Q: Which surface of Chaperone NapD, from Hyphomicrobiales, does this antibody Fv cover? Both sequences follow, numbered sequentially along each chain.
Target sequence: MHEAVVISSLIVHARPAEMAVVRAAIAAMPGAEIHADDAAGRLIVVLETVSDRELTEMTTAIGAIGGVVGVNLVYHHTEGSAAKPAQPIRE
Starting design, heavy-chain then light-chain: VH: EVQLVESGGGLVQPGGSLRLSCAASGFTNILYATHWVRQAPGKGLEWVASIYEKVDITSYADSVKGRFTISADTSKNTAYLQMNSLRAEDTAVYYCARADDGVRSADELLYFAYWGQGTLVTVSS VL: DIQMTQSPSSLSASVGDRVTITCRASQSDGKYYVAWYQQKPGKAPKLLIYSDSKLQSGVPSRFSGSRSGTDFTLTISSLQPEDFATYYCQQPGEGGRYTFGQGTKVELK

The predicted pose of the binder on its target:
């Protein structure tokens, strides 16, 4: 059973010396995945959230991680079913 | 409709160069990444390189680092693999690949749902 | 990098047999979700299973995947003639890198 989701990709800019800390902090966030990174301190982070509000909250939280100097939303897409979930669809 | 078309393969002598192209159409994936995978005759699949085209984040297999360069022209939805200093061991069919279009979860973006038909590179004297 | 070792490298089976292919990761890093691909001669690979056990759209339900520790398994519950192919496991790695297993060739008797 699939609930509504918002799939977003971010470019996170971190100071290179802080990459280990930033990676660990993002890896601990439910709904966040690191898909790539480089030595320049850039990370591709994909967020799976239940709403644009949650996306904003997670993006803000990522921006607050020590060592993060920027966060840019690259793409987002809403893929979903009707709003309410596990409720039986009376159809 | 998503399609991937490779081109640029051919016969080249050792030490030579080739540039492969991967033209994508109909693609709306939230991560704009292209991957190159090769297969030597009678051998298995080997990942070669990846590029996240919008941001030019790249990664390379150790076997090709320093000799191959992946790049992209986002205005044409086309990725390129510049192969220099070619060796006999680079002989392979080269595929480009991408994640599924219209994914329902973030993890689908990690896996190669679309593949081209491949282009043959032969390095022989 | 994580290395993926498949076993067996080849097998022969009859239509209707249950076939099991194993892929082992060289280490456990907590991010070793695996995909399985099918490749027929002269064709590009086709994604069958992603994230260890999720079935790609359009793939028959006789294909299934599972994980136990660093061992990943592809199972074909009842082999069909069209399942003759080579199968590859694949794992995403750190830094946007990827590793394929060496392949398992399934031949029909």
């Amino acid at each position: 059973m699939h609930e509504a989701v918002v799939i977003s990709s971010l470019i996170v800019h971190a100071r290179p010396a802080e990459m280990a800390v930033v990676r660990a902090a993002i890896a601990a966030m439910p709904g966040a995945e690191i898909h790539a990174d480089d030595a320049a301190g850039r990370l591709i982070v994909v967020l799976e959230t239940v709403s644009d509000r949650e996306l904003t909250e997670m993006t803000t939280a990522i921006g607050a991680i020590g060592g993060v100097v920027g966060v840019n939303l690259v793409y987002h897409h809403t893929e979903g079913s009707a709003a309410k979930p596990a409720q039986p669809i009376r159809e | 409709e998503v399609q991937l078309v490779e081109s640029g393969g051919g016969l080249v002598q050792p030490g030579g160069s080739l540039r492969l192209s991967c033209a994508a159409s109909g693609f709306t994936n939230i991560l704009y990444a292209t991957h190159w995978v090769r297969q030597a005759p009678g051998k298995g699949l080997e990942w070669v390189a990846s590029i996240y085209e919008k941001v030019d984040i790249t990664s390379y297999a150790d076997s090709v680092k320093g000799r191959f360069t992946i790049s992209a022209d986002t205005s044409k939805n086309t990725a390129y693999l510049q192969m220099n200093s070619l060796r006999a061991e680079d002989t392979a069919v080269y595929y480009c690949a991408r994640a599924d279009d219209g994914v329902r979860s973030a993890d689908e973006l990690l896996y190669f749902a679309y593949w081209g038909q491949g282009t043959l590179v032969t390095v022989s004297s | 990098d994580i290395q993926m070792t498949q076993s067996p490298s080849s097998l022969s089976a009859s239509v209707g047999d249950r076939v099991t292919i194993t892929c082992r990761a060289s280490q456990s890093d907590g991010k070793y979700y695996v995909a399985w691909y099918q490749q027929k001669p002269g064709k590009a690979p086709k994604l069958l299973i992603y994230s260890d056990s999720k079935l790609q759209s359009g793939v028959p339900s006789r294909f299934s995947g599972s994980r136990s520790g660093t061992d990943f398994t592809l199972t074909i519950s009842s082999l069909q003639p069209e399942d003759f192919a080579t199968y590859y496991c694949q794992q995403p790695g750190e830094g946007g890198r990827y590793t394929f297993g060496q392949g398992t060739k399934v031949e029909l008797k």

A: Mostly a strand face. Target Val5, Ile7, Ile11, Ile44 and Val46 make a greasy strip, with target His35 and Ala36 alongside. Charge surrounds it: acidic Glu33, Asp37, Asp38, Glu48 and Glu79, and basic Arg23 and Arg42. The heavy-chain covers most of this, while light-chain Glu94 forms a salt bridge with target Arg23. Structures and verdicts alike are computed, each resting on how a modelled interface is judged, not on measurement.

Q: Trial 1 is heavy-chain Asn29→His/heavy-chain Ser105→Gly/light-chain Gly96→Arg. Asn29 grazes target Tyr75, Ser105 lies near target Ile7 and Glu48, and Gly96 brushes target His35 and Ala36. What happens?

A: Predicted binding is greatly reduced, so the baseline stays. The model finds no reliable placement for the variant, leaving no new contacts to read. A large Arg replacing the smallest residue may crowd the light-chain loop, but the three mutations cannot be separated.

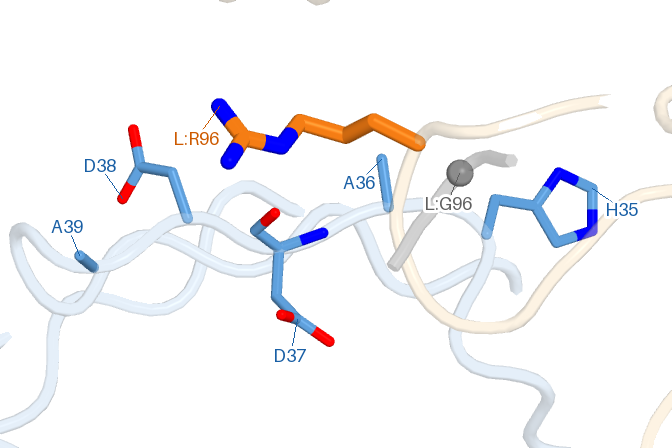
Light-chain Gly96→Arg beside target His35, Ala36, Asp37, Asp38 and Ala39, with the old side chain gray, the new one orange and the target blue. Dashes in these pictures mark polar contacts in a single prediction; the description keeps to bonds found in a majority of the models.

Q: Trial 2 is heavy-chain Leu31→Thr/heavy-chain Val103→Trp/heavy-chain Leu109→Ile. Leu31 sits on target Ser9 and Ile44, Leu109 on target His35 and Val46, and Val103 has no lasting contact.

A: The set is computed to be strongly unfavorable, and the baseline is kept. Again no trustworthy pose emerges. Thr31 is smaller and more polar than Leu, so it probably covers target Ile44 less well; how much each mutation contributes is unknown.

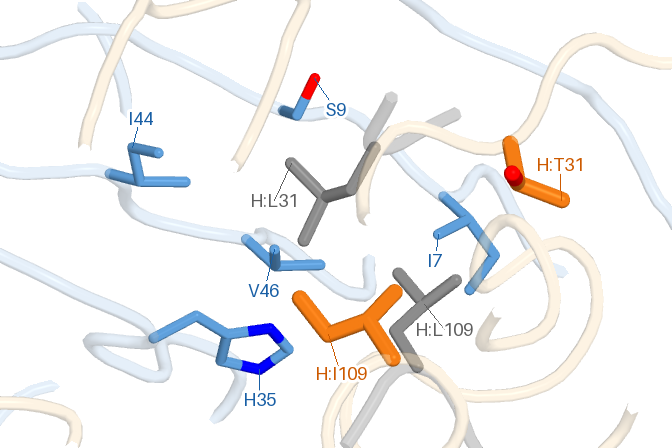
Heavy-chain Leu109→Ile and Leu31→Thr, laid onto the earlier pose, near target Ile7, Ser9, His35, Ile44 and Val46.

Q: Trial 3 is heavy-chain Tyr52→Phe/heavy-chain Ala106→Asp/light-chain Glu94→Val. Tyr52 lies against target Ala36 and Ile44. Ala106 rests on target Val46 and has a backbone hydrogen bond to target Glu48. Glu94 holds the salt bridge with target Arg23.

A: This combination is predicted to diminish binding severely, so it is dropped. The variant's interface cannot be modelled with confidence. One likely problem is Asp106, which would bring negative charge close to acidic target Glu48.

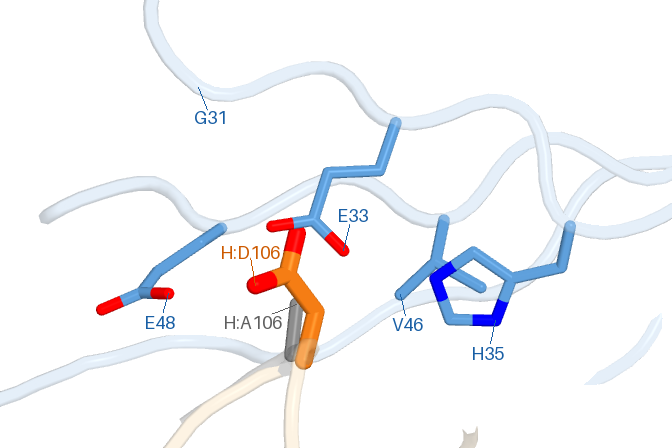
Heavy-chain Ala106→Asp, laid onto the earlier pose, near target Gly31, Glu33, His35, Val46 and Glu48.

Q: Trial 4 is heavy-chain Val103→Leu/light-chain Gly95→Arg/light-chain Gly96→Pro. Val103 has no steady contact, Gly95 skims target Ala36 and Asp37, and Gly96 skims target His35 and Ala36.

A: Strongly deleterious, by prediction; the baseline stands. No dependable pose results. Arg95 might have been expected to suit acidic target Asp37, so the trouble may lie in loop shape, since Pro is rigid where Gly is flexible.

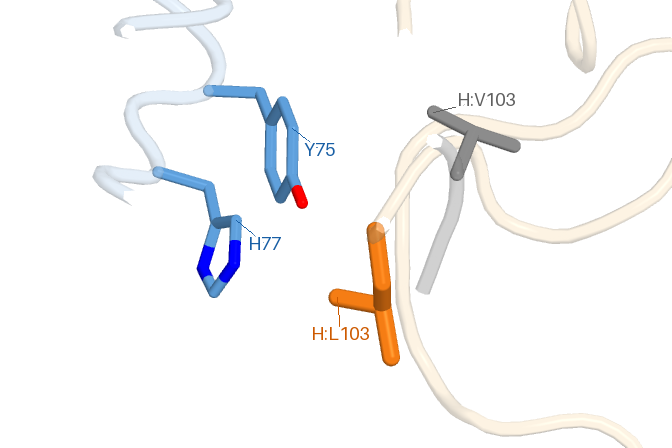
Heavy-chain Val103→Leu near target Tyr75 and His77.

Q: Trial 5 is a single mutation, heavy-chain Asp107→Asn. Asp107 lies at the edge of target Glu33, touching it only lightly.

A: Predicted binding is improved, and Asn107 joins the baseline. The light contact with target Glu33 looks the same as before. What changes is charge: Asn is close to Asp in size but neutral, which probably relieves repulsion between two acids.

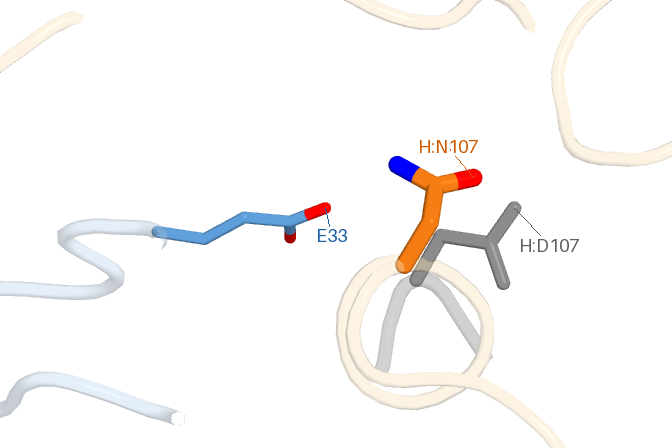
Heavy-chain Asp107→Asn beside target Glu33.

Q: Trial 6 adds heavy-chain Gly102→Arg/light-chain Gly95→Ser. Gly102 makes slight contact with target His77, and Gly95 with target Ala36 and Asp37.

A: The pair is predicted to boost binding and becomes part of the baseline. Arg102 forms a salt bridge with target Glu79, and Ser95 hydrogen-bonds to target Asp37. The pose also shifts: heavy-chain Arg104 gains target Val5 and a hydrogen bond to the backbone of target Glu3, while heavy-chain Leu109 leaves target His35. Opposite charges meeting at target Glu79 plausibly help, though the two mutations are not tested apart.

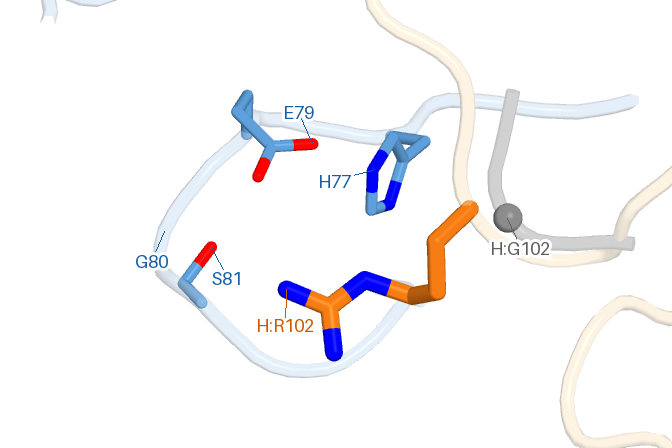
Heavy-chain Gly102→Arg near target His77, Glu79, Gly80 and Ser81.

Q: Trial 7 is heavy-chain Asn29→Leu alone. In this baseline Asn29 has no steady contact with the target.

A: It is computed to be highly unfavorable, so Asn29 remains. The modelled complex loses its confident placement. With no contact to lose, the interface does not explain this; an effect on the loop's own shape is possible.

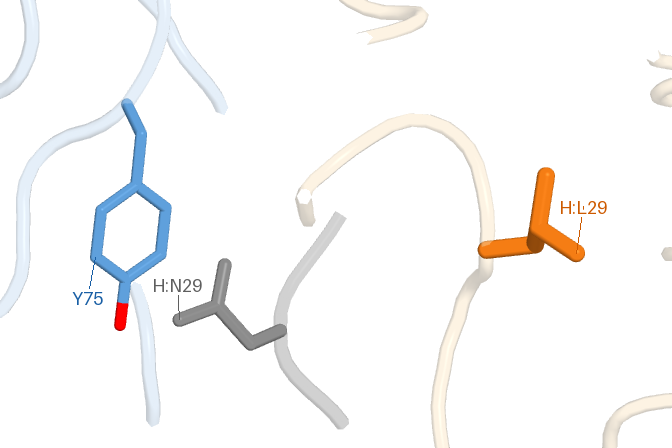
Heavy-chain Asn29→Leu, laid onto the earlier pose, near target Tyr75.

Q: Trial 8 is heavy-chain Lys54→Leu/light-chain Ser95→Asn/light-chain Gly96→Arg. Lys54 lies along target Val74, Ser95 hydrogen-bonds to target Asp37, and Gly96 lightly meets target His35 and Ala36.

A: Predicted binding is much reduced, and the baseline is unchanged. Yet Arg96 gains a salt bridge with target Glu33, hydrogen bonds to the backbone of target Ile34 and His35, and packing on His35. Leu54 keeps target Val74, but Asn95 loses target Asp37. In the shifted pose, heavy-chain Val55 also leaves target Val74 and heavy-chain Val103 leaves target Ile7. These losses may matter, but the contacts do not account for so large a drop.

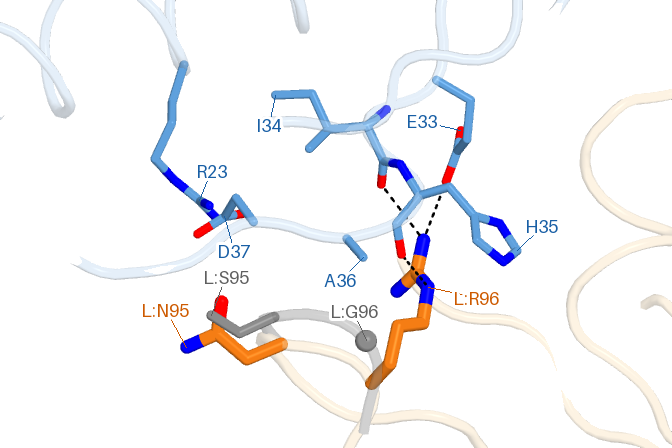
Light-chain Gly96→Arg and Ser95→Asn near target Arg23, Glu33, Ile34, His35, Ala36 and Asp37.

Q: Trial 9 is heavy-chain Tyr52→Leu/heavy-chain Lys54→Met/light-chain Ser95→Arg. Tyr52 covers target Ala36 and Ile44, Lys54 lies on target Val74, and Ser95 hydrogen-bonds to target Asp37.

A: The trio is predicted to be severely deleterious and goes no further. No usable pose is obtained. Leu52 is greasy but lacks the broad aromatic ring of Tyr, which may leave target Ala36 and Ile44 less well covered.

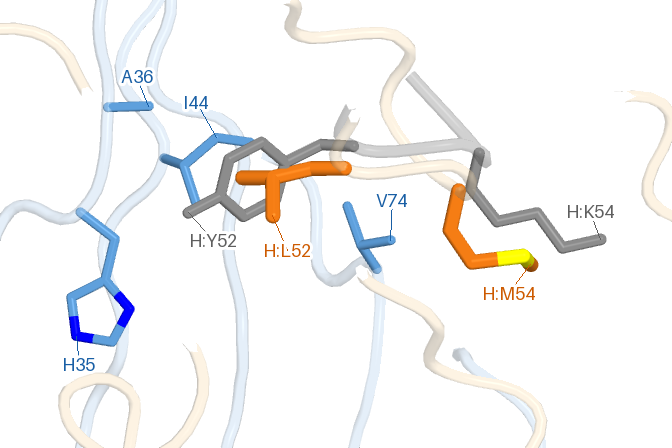
Heavy-chain Tyr52→Leu and Lys54→Met, laid onto the earlier pose, near target His35, Ala36, Ile44 and Val74.

Q: Trial 10 is heavy-chain Ile30→Arg/heavy-chain Val55→Glu/light-chain Ser95→Gly. Ile30 grazes target Tyr75. Val55 packs against target Ile11 and Val74, with a backbone hydrogen bond to target Arg42. Ser95 bonds to target Asp37.

A: By prediction this diminishes binding sharply, and the baseline holds. The model cannot settle the complex. Glu55 would set a charge against greasy target Ile11 and Val74, a likely penalty, though its two companions share the blame.

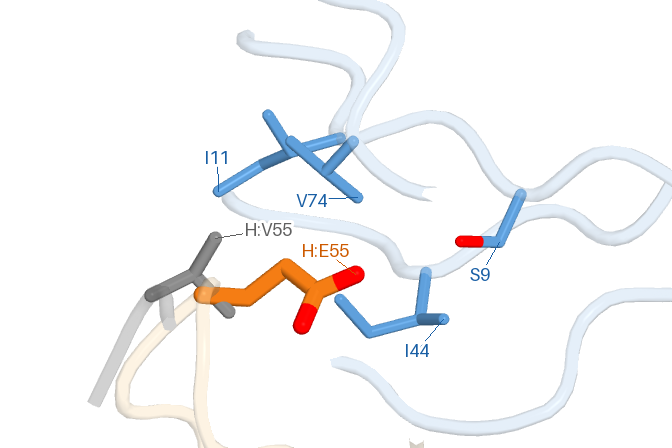
Heavy-chain Val55→Glu near target Ser9, Ile11, Ile44 and Val74.

Q: Trial 11 is heavy-chain Asn29→Leu/heavy-chain Tyr52→Leu. Asn29 has no steady contact, while Tyr52 sits on target Ala36 and Ile44.

A: The double mutation is computed to be strongly unfavorable and is not carried forward. Its placement is unreliable too. Since Leu29 alone already fails badly, this result says little new about Leu52.

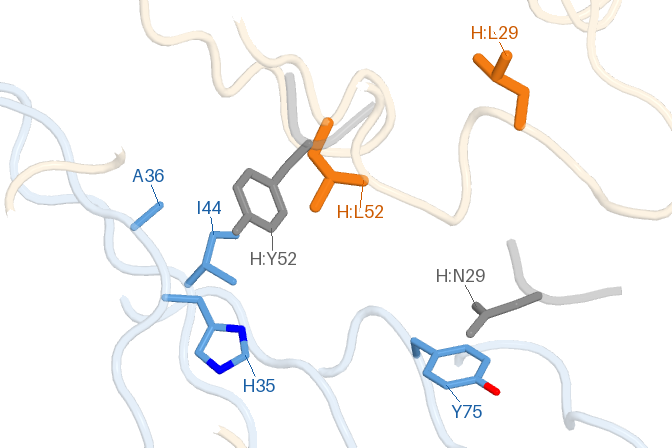
Heavy-chain Tyr52→Leu and Asn29→Leu, laid onto the earlier pose, near target His35, Ala36, Ile44 and Tyr75.

Q: Trial 12 returns to position 107 with heavy-chain Asn107→Thr. Asn107 only lightly meets target Glu33.

A: This one is predicted to be neutral, so the baseline keeps Asn107. Thr107 packs more firmly on target Glu33, without a predicted gain. Both residues are uncharged, which fits the idea that avoiding an acid here matters more than the exact side chain.

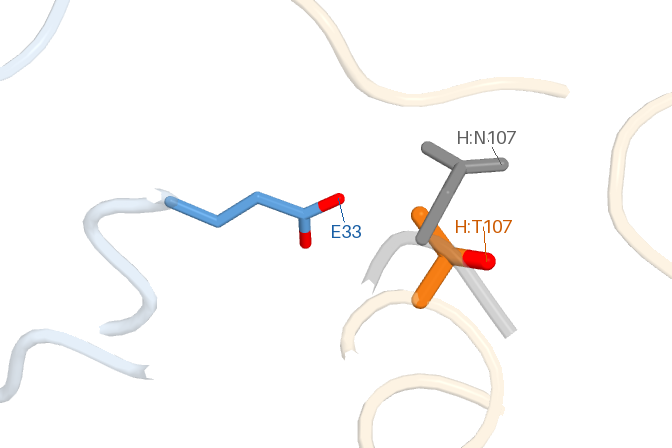
Heavy-chain Asn107→Thr beside target Glu33.

Q: Trial 13 is heavy-chain Leu31→Val/heavy-chain Tyr52→Glu/heavy-chain Leu110→Glu. Leu31 now has no steady contact, Tyr52 covers target Ala36 and Ile44, and Leu110 rests on target His35.

A: Predicted binding falls steeply, and the set is set aside. No convincing interface forms. Glu52 would replace an aromatic ring with a negative charge beside greasy target Ile44, which is probably costly, but Glu110 and Val31 are not ruled out.

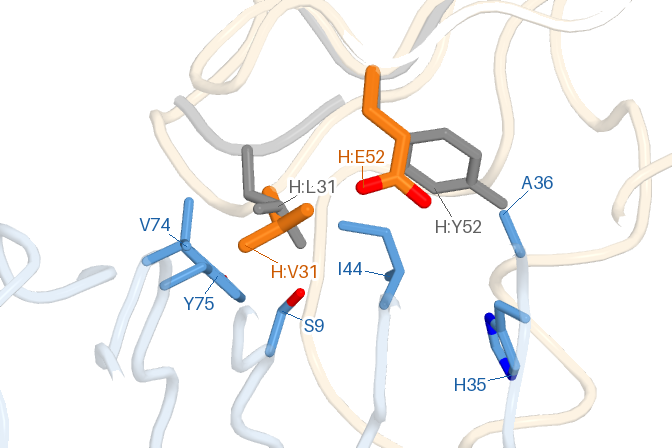
Heavy-chain Tyr52→Glu and Leu31→Val, laid onto the earlier pose, near target Ser9, His35, Ala36, Ile44, Val74 and Tyr75.

Q: Trial 14 is heavy-chain Val55→Phe/heavy-chain Ile57→Phe/light-chain Pro92→His. Val55 touches target Ile11 and Val74 and has its backbone hydrogen bond to target Arg42. Ile57 packs on target Arg42 and Ile44. Pro92 has no steady contact.

A: The set is predicted to be beneficial and becomes the baseline. Phe55 reaches target Ser9, Ile11, Ile44 and Val74. Phe57 spans target Ala36, Asp37, Asp38, Arg42 and Ile44. His92 packs on target His35 and hydrogen-bonds to its backbone. The pose shifts, and heavy-chain Asp56 now makes the backbone hydrogen bond to target Arg42. Larger aromatic side chains probably cover more of the strand face, but no single mutation can claim the gain.

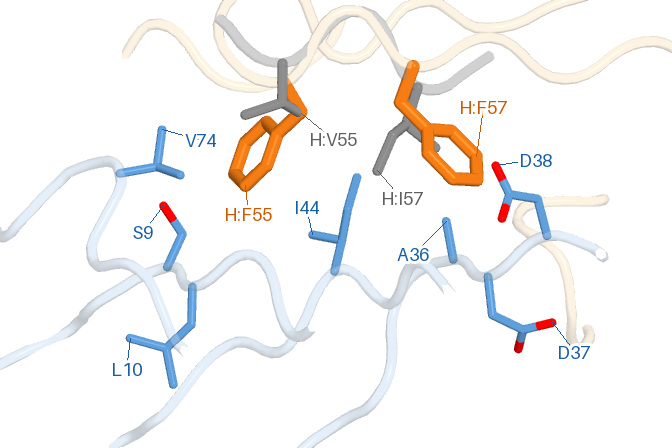
Heavy-chain Val55→Phe and Ile57→Phe near target Ser9, Leu10, Ala36, Asp37, Asp38, Ile44 and Val74.

Q: Trial 15 is light-chain Tyr33→Asn/light-chain Gly96→Ile. Tyr33 has no steady contact, and Gly96 lightly touches target His35, Ala36 and Asp37.

A: It is computed to be very unfavorable, and the baseline stays. Ile96 packs on target Ala36, while Asn33 still reaches nothing. Heavy-chain Ile30 gains target Ile7, and heavy-chain Leu31 gains target His35 and Val46. However, heavy-chain Tyr32 loses its hydrogen bond to target His35 and its packing on His35 and Ile44, which may outweigh those gains.

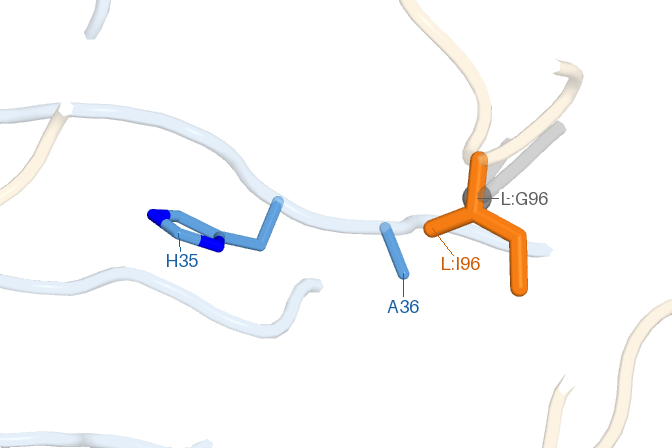
Light-chain Gly96→Ile near target His35 and Ala36.

Q: Which design is the overall best?

A: The baseline set in trial 14, predicted to be far better than the start. It carries heavy-chain Gly102→Arg/Asp107→Asn/Val55→Phe/Ile57→Phe and light-chain Gly95→Ser/Pro92→His.
Final design, heavy-chain then light-chain: VH: EVQLVESGGGLVQPGGSLRLSCAASGFTNILYATHWVRQAPGKGLEWVASIYEKFDFTSYADSVKGRFTISADTSKNTAYLQMNSLRAEDTAVYYCARADDRVRSANELLYFAYWGQGTLVTVSS VL: DIQMTQSPSSLSASVGDRVTITCRASQSDGKYYVAWYQQKPGKAPKLLIYSDSKLQSGVPSRFSGSRSGTDFTLTISSLQPEDFATYYCQQHGESGRYTFGQGTKVELK

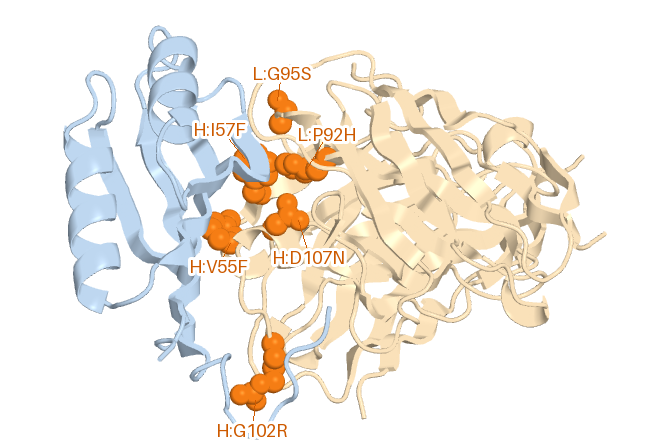
The whole final complex, with the target pale blue, the binder pale orange and the side chains that differ from the start as orange spheres.

Q: What, then, does this target want from a binder?

A: The predictions favor broad, greasy and aromatic cover over the strand face. Heavy-chain Tyr52, Phe55 and Phe57 supply it around target Ile11, Ala36, Ile44 and Val74, and heavy-chain Tyr32 adds packing and a hydrogen bond at target His35. Phe, Leu and Glu at position 52 all appear in failed sets, so keeping Tyr is the safer choice, though none is tested alone. Glu at position 55 also fails, in company.

At the acidic rim, basic side chains suit target Glu79: heavy-chain Arg102 pairs with it and Arg104 packs on it. Near target Glu33, position 107 favors an uncharged residue, Asn or Thr, over Asp; this is the best isolated lesson.

In the light-chain, His92 fits target His35 in the winning set. Ser95 is kept, while Arg, Asn and Gly there occur only in failed combinations. Gly96 is best left alone: Arg, Pro and Ile all accompany large predicted losses, even when Arg gains contacts. Heavy-chain Asn29 should also stay, since Leu fails there by itself. More contacts, then, do not guarantee a better prediction.